Reshaping a nanobody against a Flavobacterium croceum heavy-metal-binding protein

The starting design is a 125-residue nanobody that lays its CDR2 and CDR3 loops against the strands of a heavy-metal-binding protein from Flavobacterium croceum. Every structure and outcome here is a model's prediction, with no experiment behind it.

Target sequence, possibly a single domain: MSFKKLFSICILASLISCLGYSPTPYFTRLAEEQKCDNPPTQVDLYFEGEPTNFSYTKIGIIEVKGGYTDKDDVVINSMKQEAIKRCCNAIIGIKKMYSTEQMGILFDSKNQEKYQAVVYYGIAVQKK

Starting nanobody: DVQLVESGGGLVQPGGSLRLSCAASGRISSNTHFGWFRQAPGKAREFVVAIVGVFVVNDAVSLEGRFTISRDNAKNTVYLQINSLRPEDTAVYYCASLERKDGEVSLKEESFDYWGQGTLVTVSS

Folding the sequences together gives this model.
Amino acid sequence: MSFKKLFSICILASLISCLGYSPTPYFTRLAEEQKCDNPPTQVDLYFEGEPTNFSYTKIGIIEVKGGYTDKDDVVINSMKQEAIKRCCNAIIGIKKMYSTEQMGILFDSKNQEKYQAVVYYGIAVQKK
Amino acid sequence: DVQLVESGGGLVQPGGSLRLSCAASGRISSNTHFGWFRQAPGKAREFVVAIVGVFVVNDAVSLEGRFTISRDNAKNTVYLQINSLRPEDTAVYYCASLERKDGEVSLKEESFDYWGQGTLVTVSS
Repeated sequence: MSFKKLFSICILASLISCLGYSPTPYFTRLAEEQKCDNPPTQVDLYFEGEPTNFSYTKIGIIEVKGGYTDKDDVVINSMKQEAIKRCCNAIIGIKKMYSTEQMGILFDSKNQEKYQAVVYYGIAVQKK
Repeated sequence: DVQLVESGGGLVQPGGSLRLSCAASGRISSNTHFGWFRQAPGKAREFVVAIVGVFVVNDAVSLEGRFTISRDNAKNTVYLQINSLRPEDTAVYYCASLERKDGEVSLKEESFDYWGQGTLVTVSS
């Protein structure tokens, strides 16, 4: 593989990341589904122990596990996008955890390595 | 498959407490969520409480905080502590489990894949 081809592959991979790569969230619904005519453009984040000085309706629980190299900001962005999809303008009670996960080693499907995945939990809400 | 076995039910006086146990076996993973349901005589089975990841979900208005779920992962056992028992808490209590799925799940009865046989709690007057 020539140096120019390797450089082009790296640029293309960067463009794919800029187009919204996101680890897959899991959603546990707590309220009846509603039409979302005006999805929010921002999602306020409140971590565990932070005061929430507003009334809200709990819509569901979001859990996002990061992949092998995913850092906090990538995982948190996935939480925000899931909240927006659910017509939620805030996530409360956000808690960071770690989970030991396995991944296949490239070109060796019989071996797996363990890694610590960043995991975020939060409650997606609609501010009243 | 998952097997769930409840225990700890019985006859109790009003104001008393009970601790129900749910022993889980089979294919249990970090993707397995647990909940408790109950069915009073002549009524539909209703949701009581679940543990979803690190969050406890309950119907706090109807239960007034008297029901507490906990989980011992080392023993694959889920507990339901019931305090300040009232005659209207008389029911068969069921442990249930569901597997986390892509997209969304709900905590409605139809979302739970496996069920225990139930344990009867009777609160006398």

Numbering runs sequentially along each chain, and all replacements are in the nanobody. Its CDR2 residues V52, V54, F55 and V57 cover a largely nonpolar patch that includes target L30, I61, Y121 and I123. In CDR3, V105 pairs its backbone with target F27 and R29, and L107 rests on target T28. Binder R100 forms a salt bridge to target E63, while binder E104 bridges to target R29 and R86.

The first design combines G53→A and E104→R. Computed against the start, it is strongly negative for binding. No reliable pose emerges. Arginine would face target R29 and R86, the glutamate's former partners, so repulsion is plausible, though alanine could also distort CDR2. The start remains the reference, meaning the best design so far, on which the next is built.

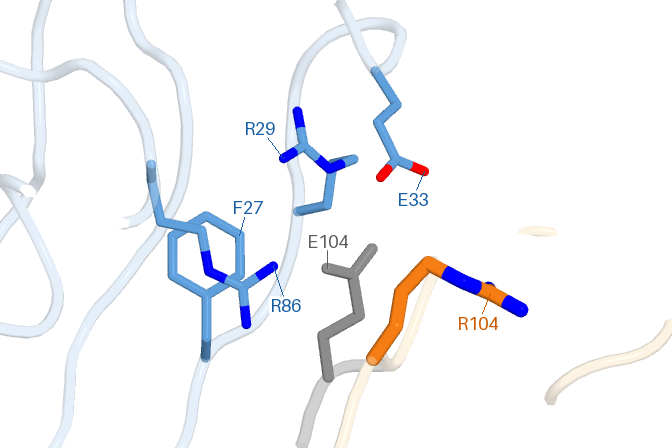
E104→R, with the old side chain in gray, the new one in orange, and target F27, R29, E33 and R86 in blue. These views use one predicted model apiece and draw its polar contacts as dashes; a bond that most other predictions lack is treated as absent in the text.

I'd call V57→I with D102→T neutral for predicted binding. Isoleucine keeps target L30 and also reaches I61, while threonine settles against target Y26, which the aspartate only grazes. The extra packing brings no evident benefit, so neither replacement is kept.

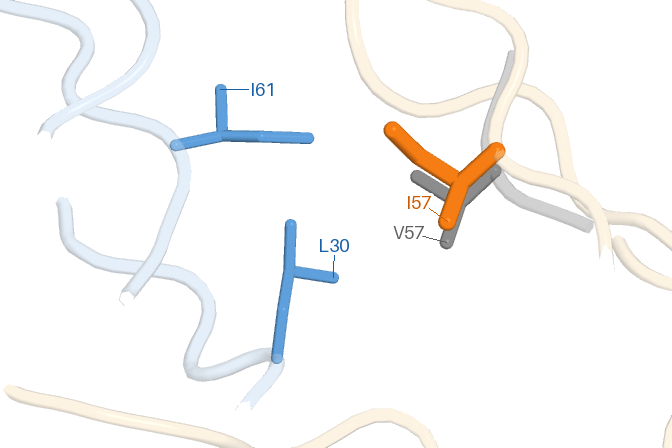
V57→I beside target L30 and I61.

After F55→L and E104→D, predicted binding is reduced, and the reference stands. Leucine holds target Y121 and G122 but loses the ring's contact with I61 and I123. Aspartate keeps the salt bridges to target R29 and R86 without the glutamate's packing. Either shortening could be responsible.

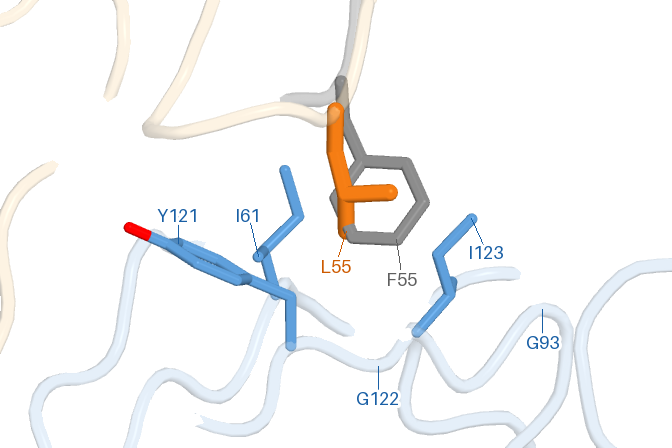
F55→L with target I61, Y121, G122 and I123.

H33→K, computed against the reference, is positive for binding and is carried forward. This CDR1 histidine has no consistent partner, whereas lysine forms a salt bridge with target E63, which binder R100 gives up. A long, reliably charged side chain seems well placed here to reach that acid.

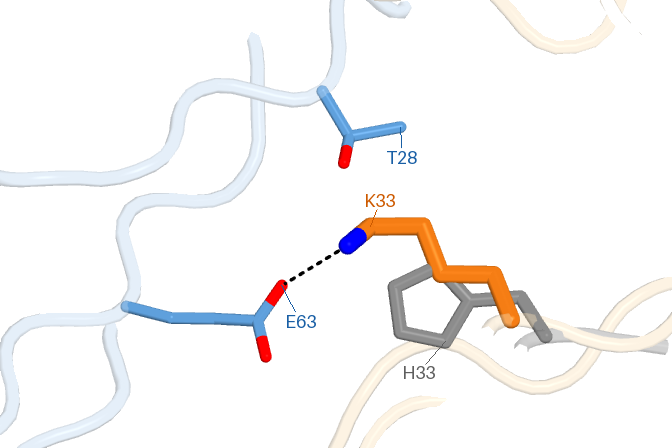
H33→K near target T28 and E63.

I'd rate R100→D with G103→R a predicted winner, and the pair joins the reference. Arginine at 103 keeps the glycine's backbone hydrogen bond to target F27, adds one to the backbone of target T24, and lies against T24 and Y26. Aspartate at 100 still touches target Y26 but lacks the old hydrogen bond to it. The wider coverage from 103 is a plausible explanation, although the effects aren't separated.

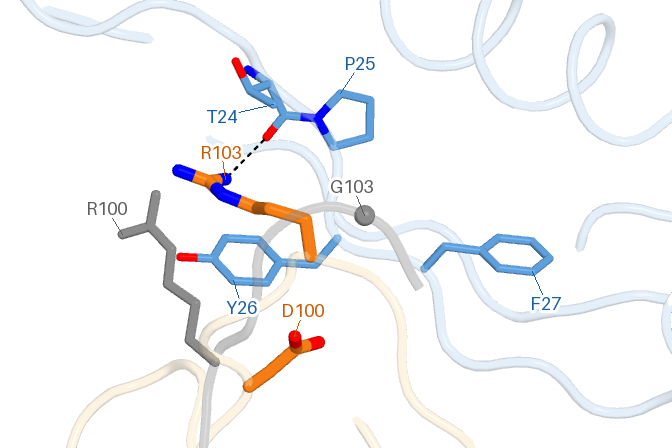
G103→R and R100→D along target T24, P25, Y26 and F27.

Modelled binding after L107→E is sharply reduced, so the replacement is dropped. The nanobody can no longer be placed with confidence. Leucine sits against target T28, and I infer that a carboxylate, which is costly to pull out of water, is a poor substitute in that spot.

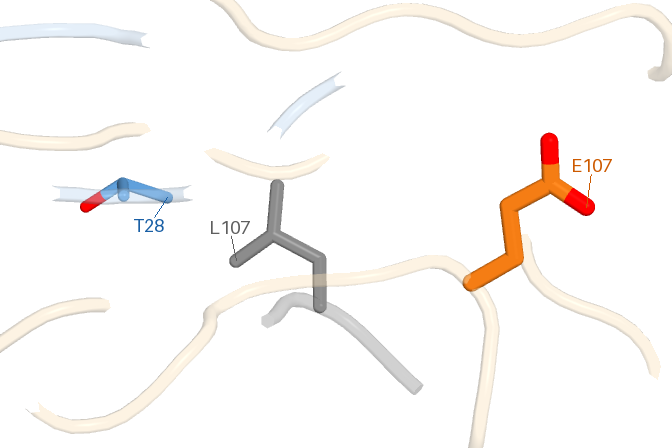
L107→E laid onto the earlier design's pose, beside target T28.

K33→H with R103→S computes as strongly negative for binding and is discarded. Histidine only brushes target E63, so the salt bridge goes and binder D100 ends up near that like charge. Serine keeps the backbone bond to target F27 but loses the arginine's hold on T24 and Y26. Both losses probably matter.

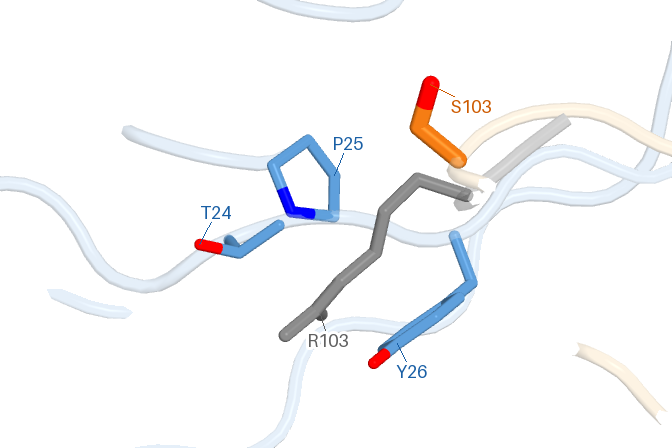
R103→S with target T24, P25 and Y26.

I'd call D100→S with R103→H neutral in the prediction, leaving the reference in place. Serine largely withdraws from target Y26. Histidine lacks the arginine's hydrogen bond to target T24 but still covers T24 and Y26, which suggests that bulk at 103 matters more than that bond.

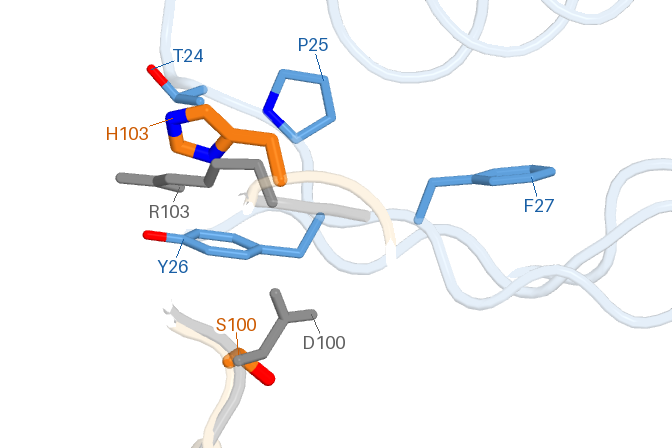
R103→H and D100→S along target T24, P25, Y26 and F27.

With F55→L and V105→S, expected binding falls, and neither is kept. Leucine again misses target I123. Serine preserves the backbone pairing and trades valine's packing against target T28 for a hydrogen bond, while binder K33 loses its bridge to target E63. Leucine at 55 has now appeared in two poorer designs, though never alone.

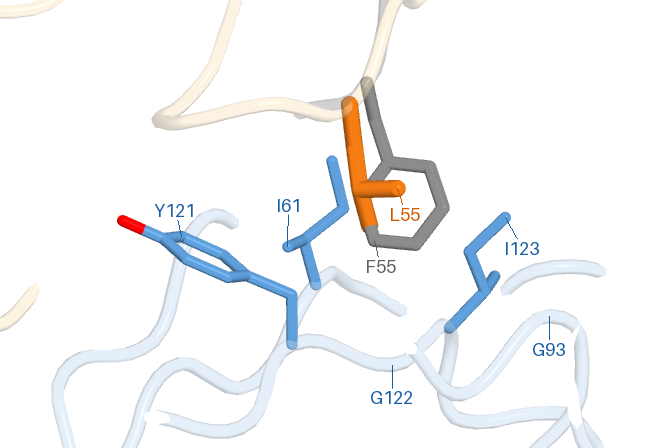
F55→L among target I61, G93, Y121, G122 and I123.

V54→G with R103→S, computed against the reference, is negative for binding and is set aside. Valine's packing against target K95 and Y121 gives way to a backbone hydrogen bond to K95, and serine again uncovers target T24 and Y26. Lost side-chain contact in both loops is the likely cost.

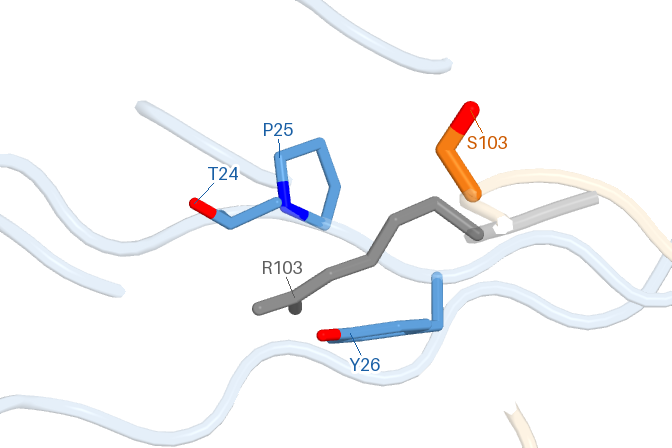
R103→S beside target T24, P25 and Y26.

I'd judge D100→S with S106→R neutral for modelled binding, so the reference stays. Serine at 100 maintains contact with target Y26 this time. Arginine at 106 leans on target R29, which the original serine hardly reaches, but it also brings positive charges together. Those effects may cancel.

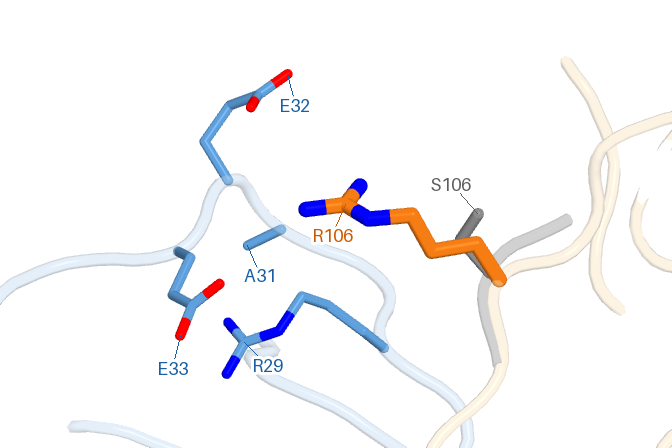
S106→R near target R29, A31, E32 and E33.

Predicted binding after N31→I is essentially unchanged, and the asparagine is retained. It touches and hydrogen bonds to target Y26, while isoleucine finds no lasting partner. Binder R103 also leaves target Y26 and gains a salt bridge to target E82. Either that compensates or the asparagine's contacts are worth little.

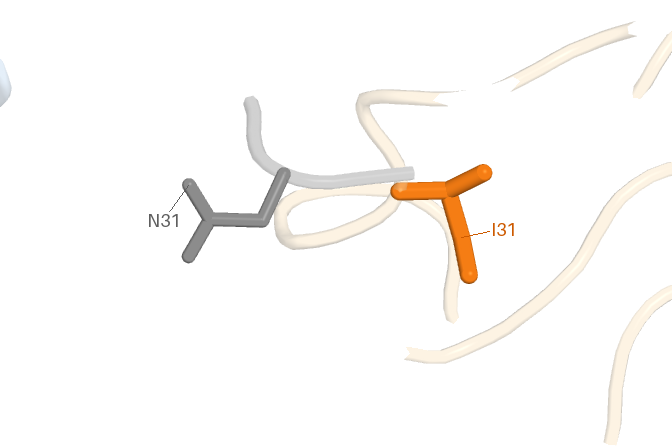
N31→I with the old binder laid onto the new pose and no target residue close enough to draw.

V54→G with V105→G computes as strongly negative for binding, and the reference holds. Glycine at 54 leaves target Y121 and scarcely meets K95. Glycine at 105 keeps the backbone pairing but loses contact with target T28. Besides removing packing, glycines in both loops could make the bound shape more costly to adopt.

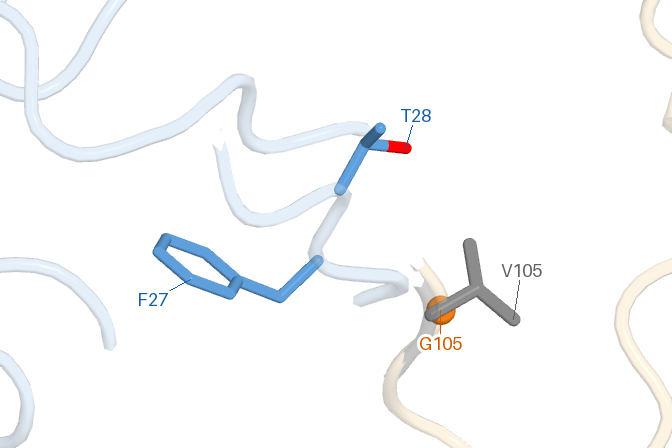
V105→G beside target F27 and T28.

I'd call V52→H with L107→N a predicted loser by a wide margin, so neither is carried forward. There is no trustworthy pose to inspect. Both original side chains rest on target T28, with the valine also against I61. Crowding from histidine, or added polarity at either position, could spoil that fit.

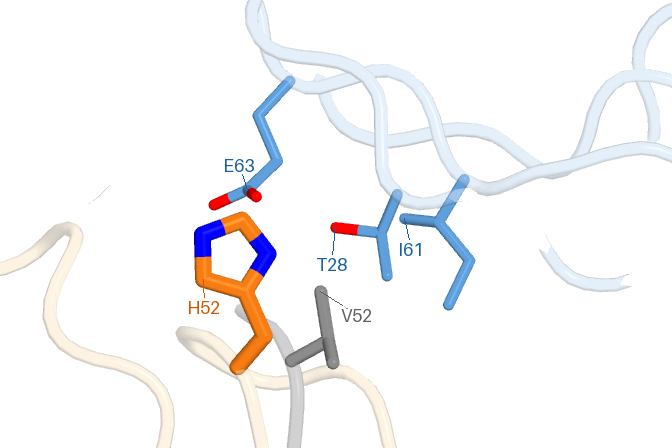
V52→H laid onto the earlier design's pose, with target T28, I61 and E63.

After E104→D and V105→G, predicted binding improves, making this the new reference. Aspartate keeps the salt bridge to target R86, gives up the bridge to R29 and the glutamate's packing, and no longer sits close to the acidic target E33. Glycine loses target T28 but stays paired with F27 and R29.

These are mostly losses, so the contacts don't readily explain the gain. Perhaps glycine lets the loop accommodate the shorter acid with less repulsion. Each replacement has already appeared in a poorer design with a different partner, which shows why a pair's result can't be assigned to either member.

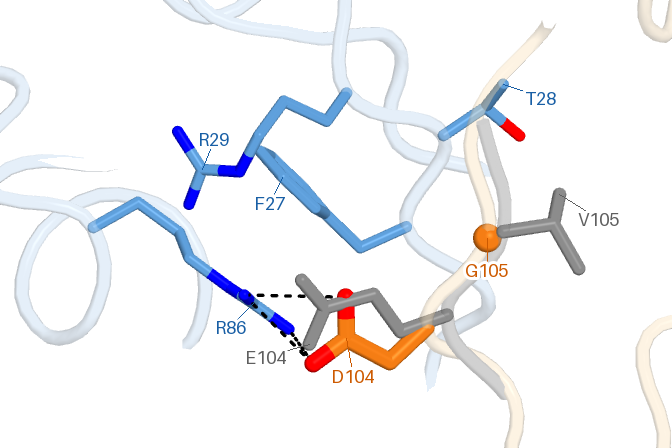
E104→D and V105→G with target F27, T28, R29 and R86.

N31→R with L98→R, computed against this reference, is strongly negative for binding and is dropped. Arginine at 31 still touches target Y26 but comes near the positive target K65. Neither side chain at 98 steadily contacts the target, so any harm there is probably indirect, perhaps through the shape of CDR3.

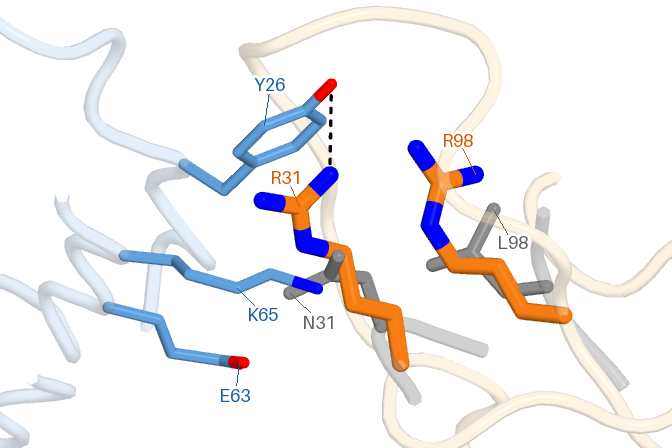
N31→R and L98→R with target Y26, E63 and K65.

The best design overall carries H33→K, R100→D, G103→R, E104→D and V105→G. It is predicted to bind far better than the start, and its interface is modelled with confidence.

Final nanobody: DVQLVESGGGLVQPGGSLRLSCAASGRISSNTKFGWFRQAPGKAREFVVAIVGVFVVNDAVSLEGRFTISRDNAKNTVYLQINSLRPEDTAVYYCASLEDKDRDGSLKEESFDYWGQGTLVTVSS

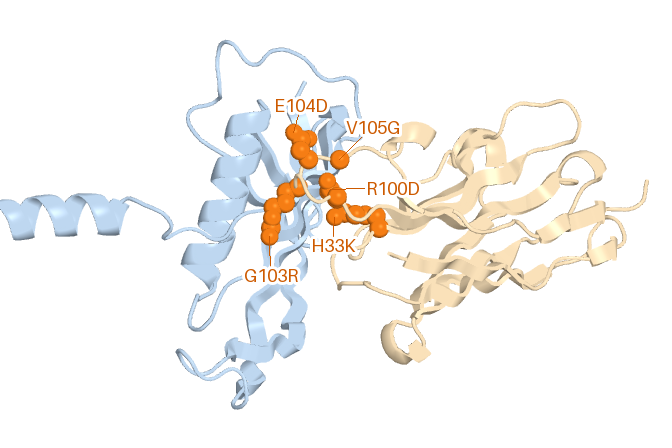
The whole final complex, with the target in pale blue, the binder in pale orange and the side chains that differ from the start as orange spheres.

For this target, the predictions favor a nonpolar center with matched charges around it. Binder V52, V54, F55, V57 and L107 cover target T28, L30, I61, K95 and Y121 through I123, with the aromatic ring apparently preferable to leucine at 55. They also favor lysine at binder 33 for target E63, a large side chain at 103 over target T24 and Y26, and an acid at 104 facing target R86. Binder 103 and 105 supply backbone hydrogen bonds to the target strand, and glycine serves well at 105 when aspartate precedes it.

The clearest thing to avoid is an acid at binder 107. On the less direct evidence of paired replacements, the predictions also discourage polar residues at 52 and 107, glycine at 54, serine at 103, and arginines that face target R86 or K65.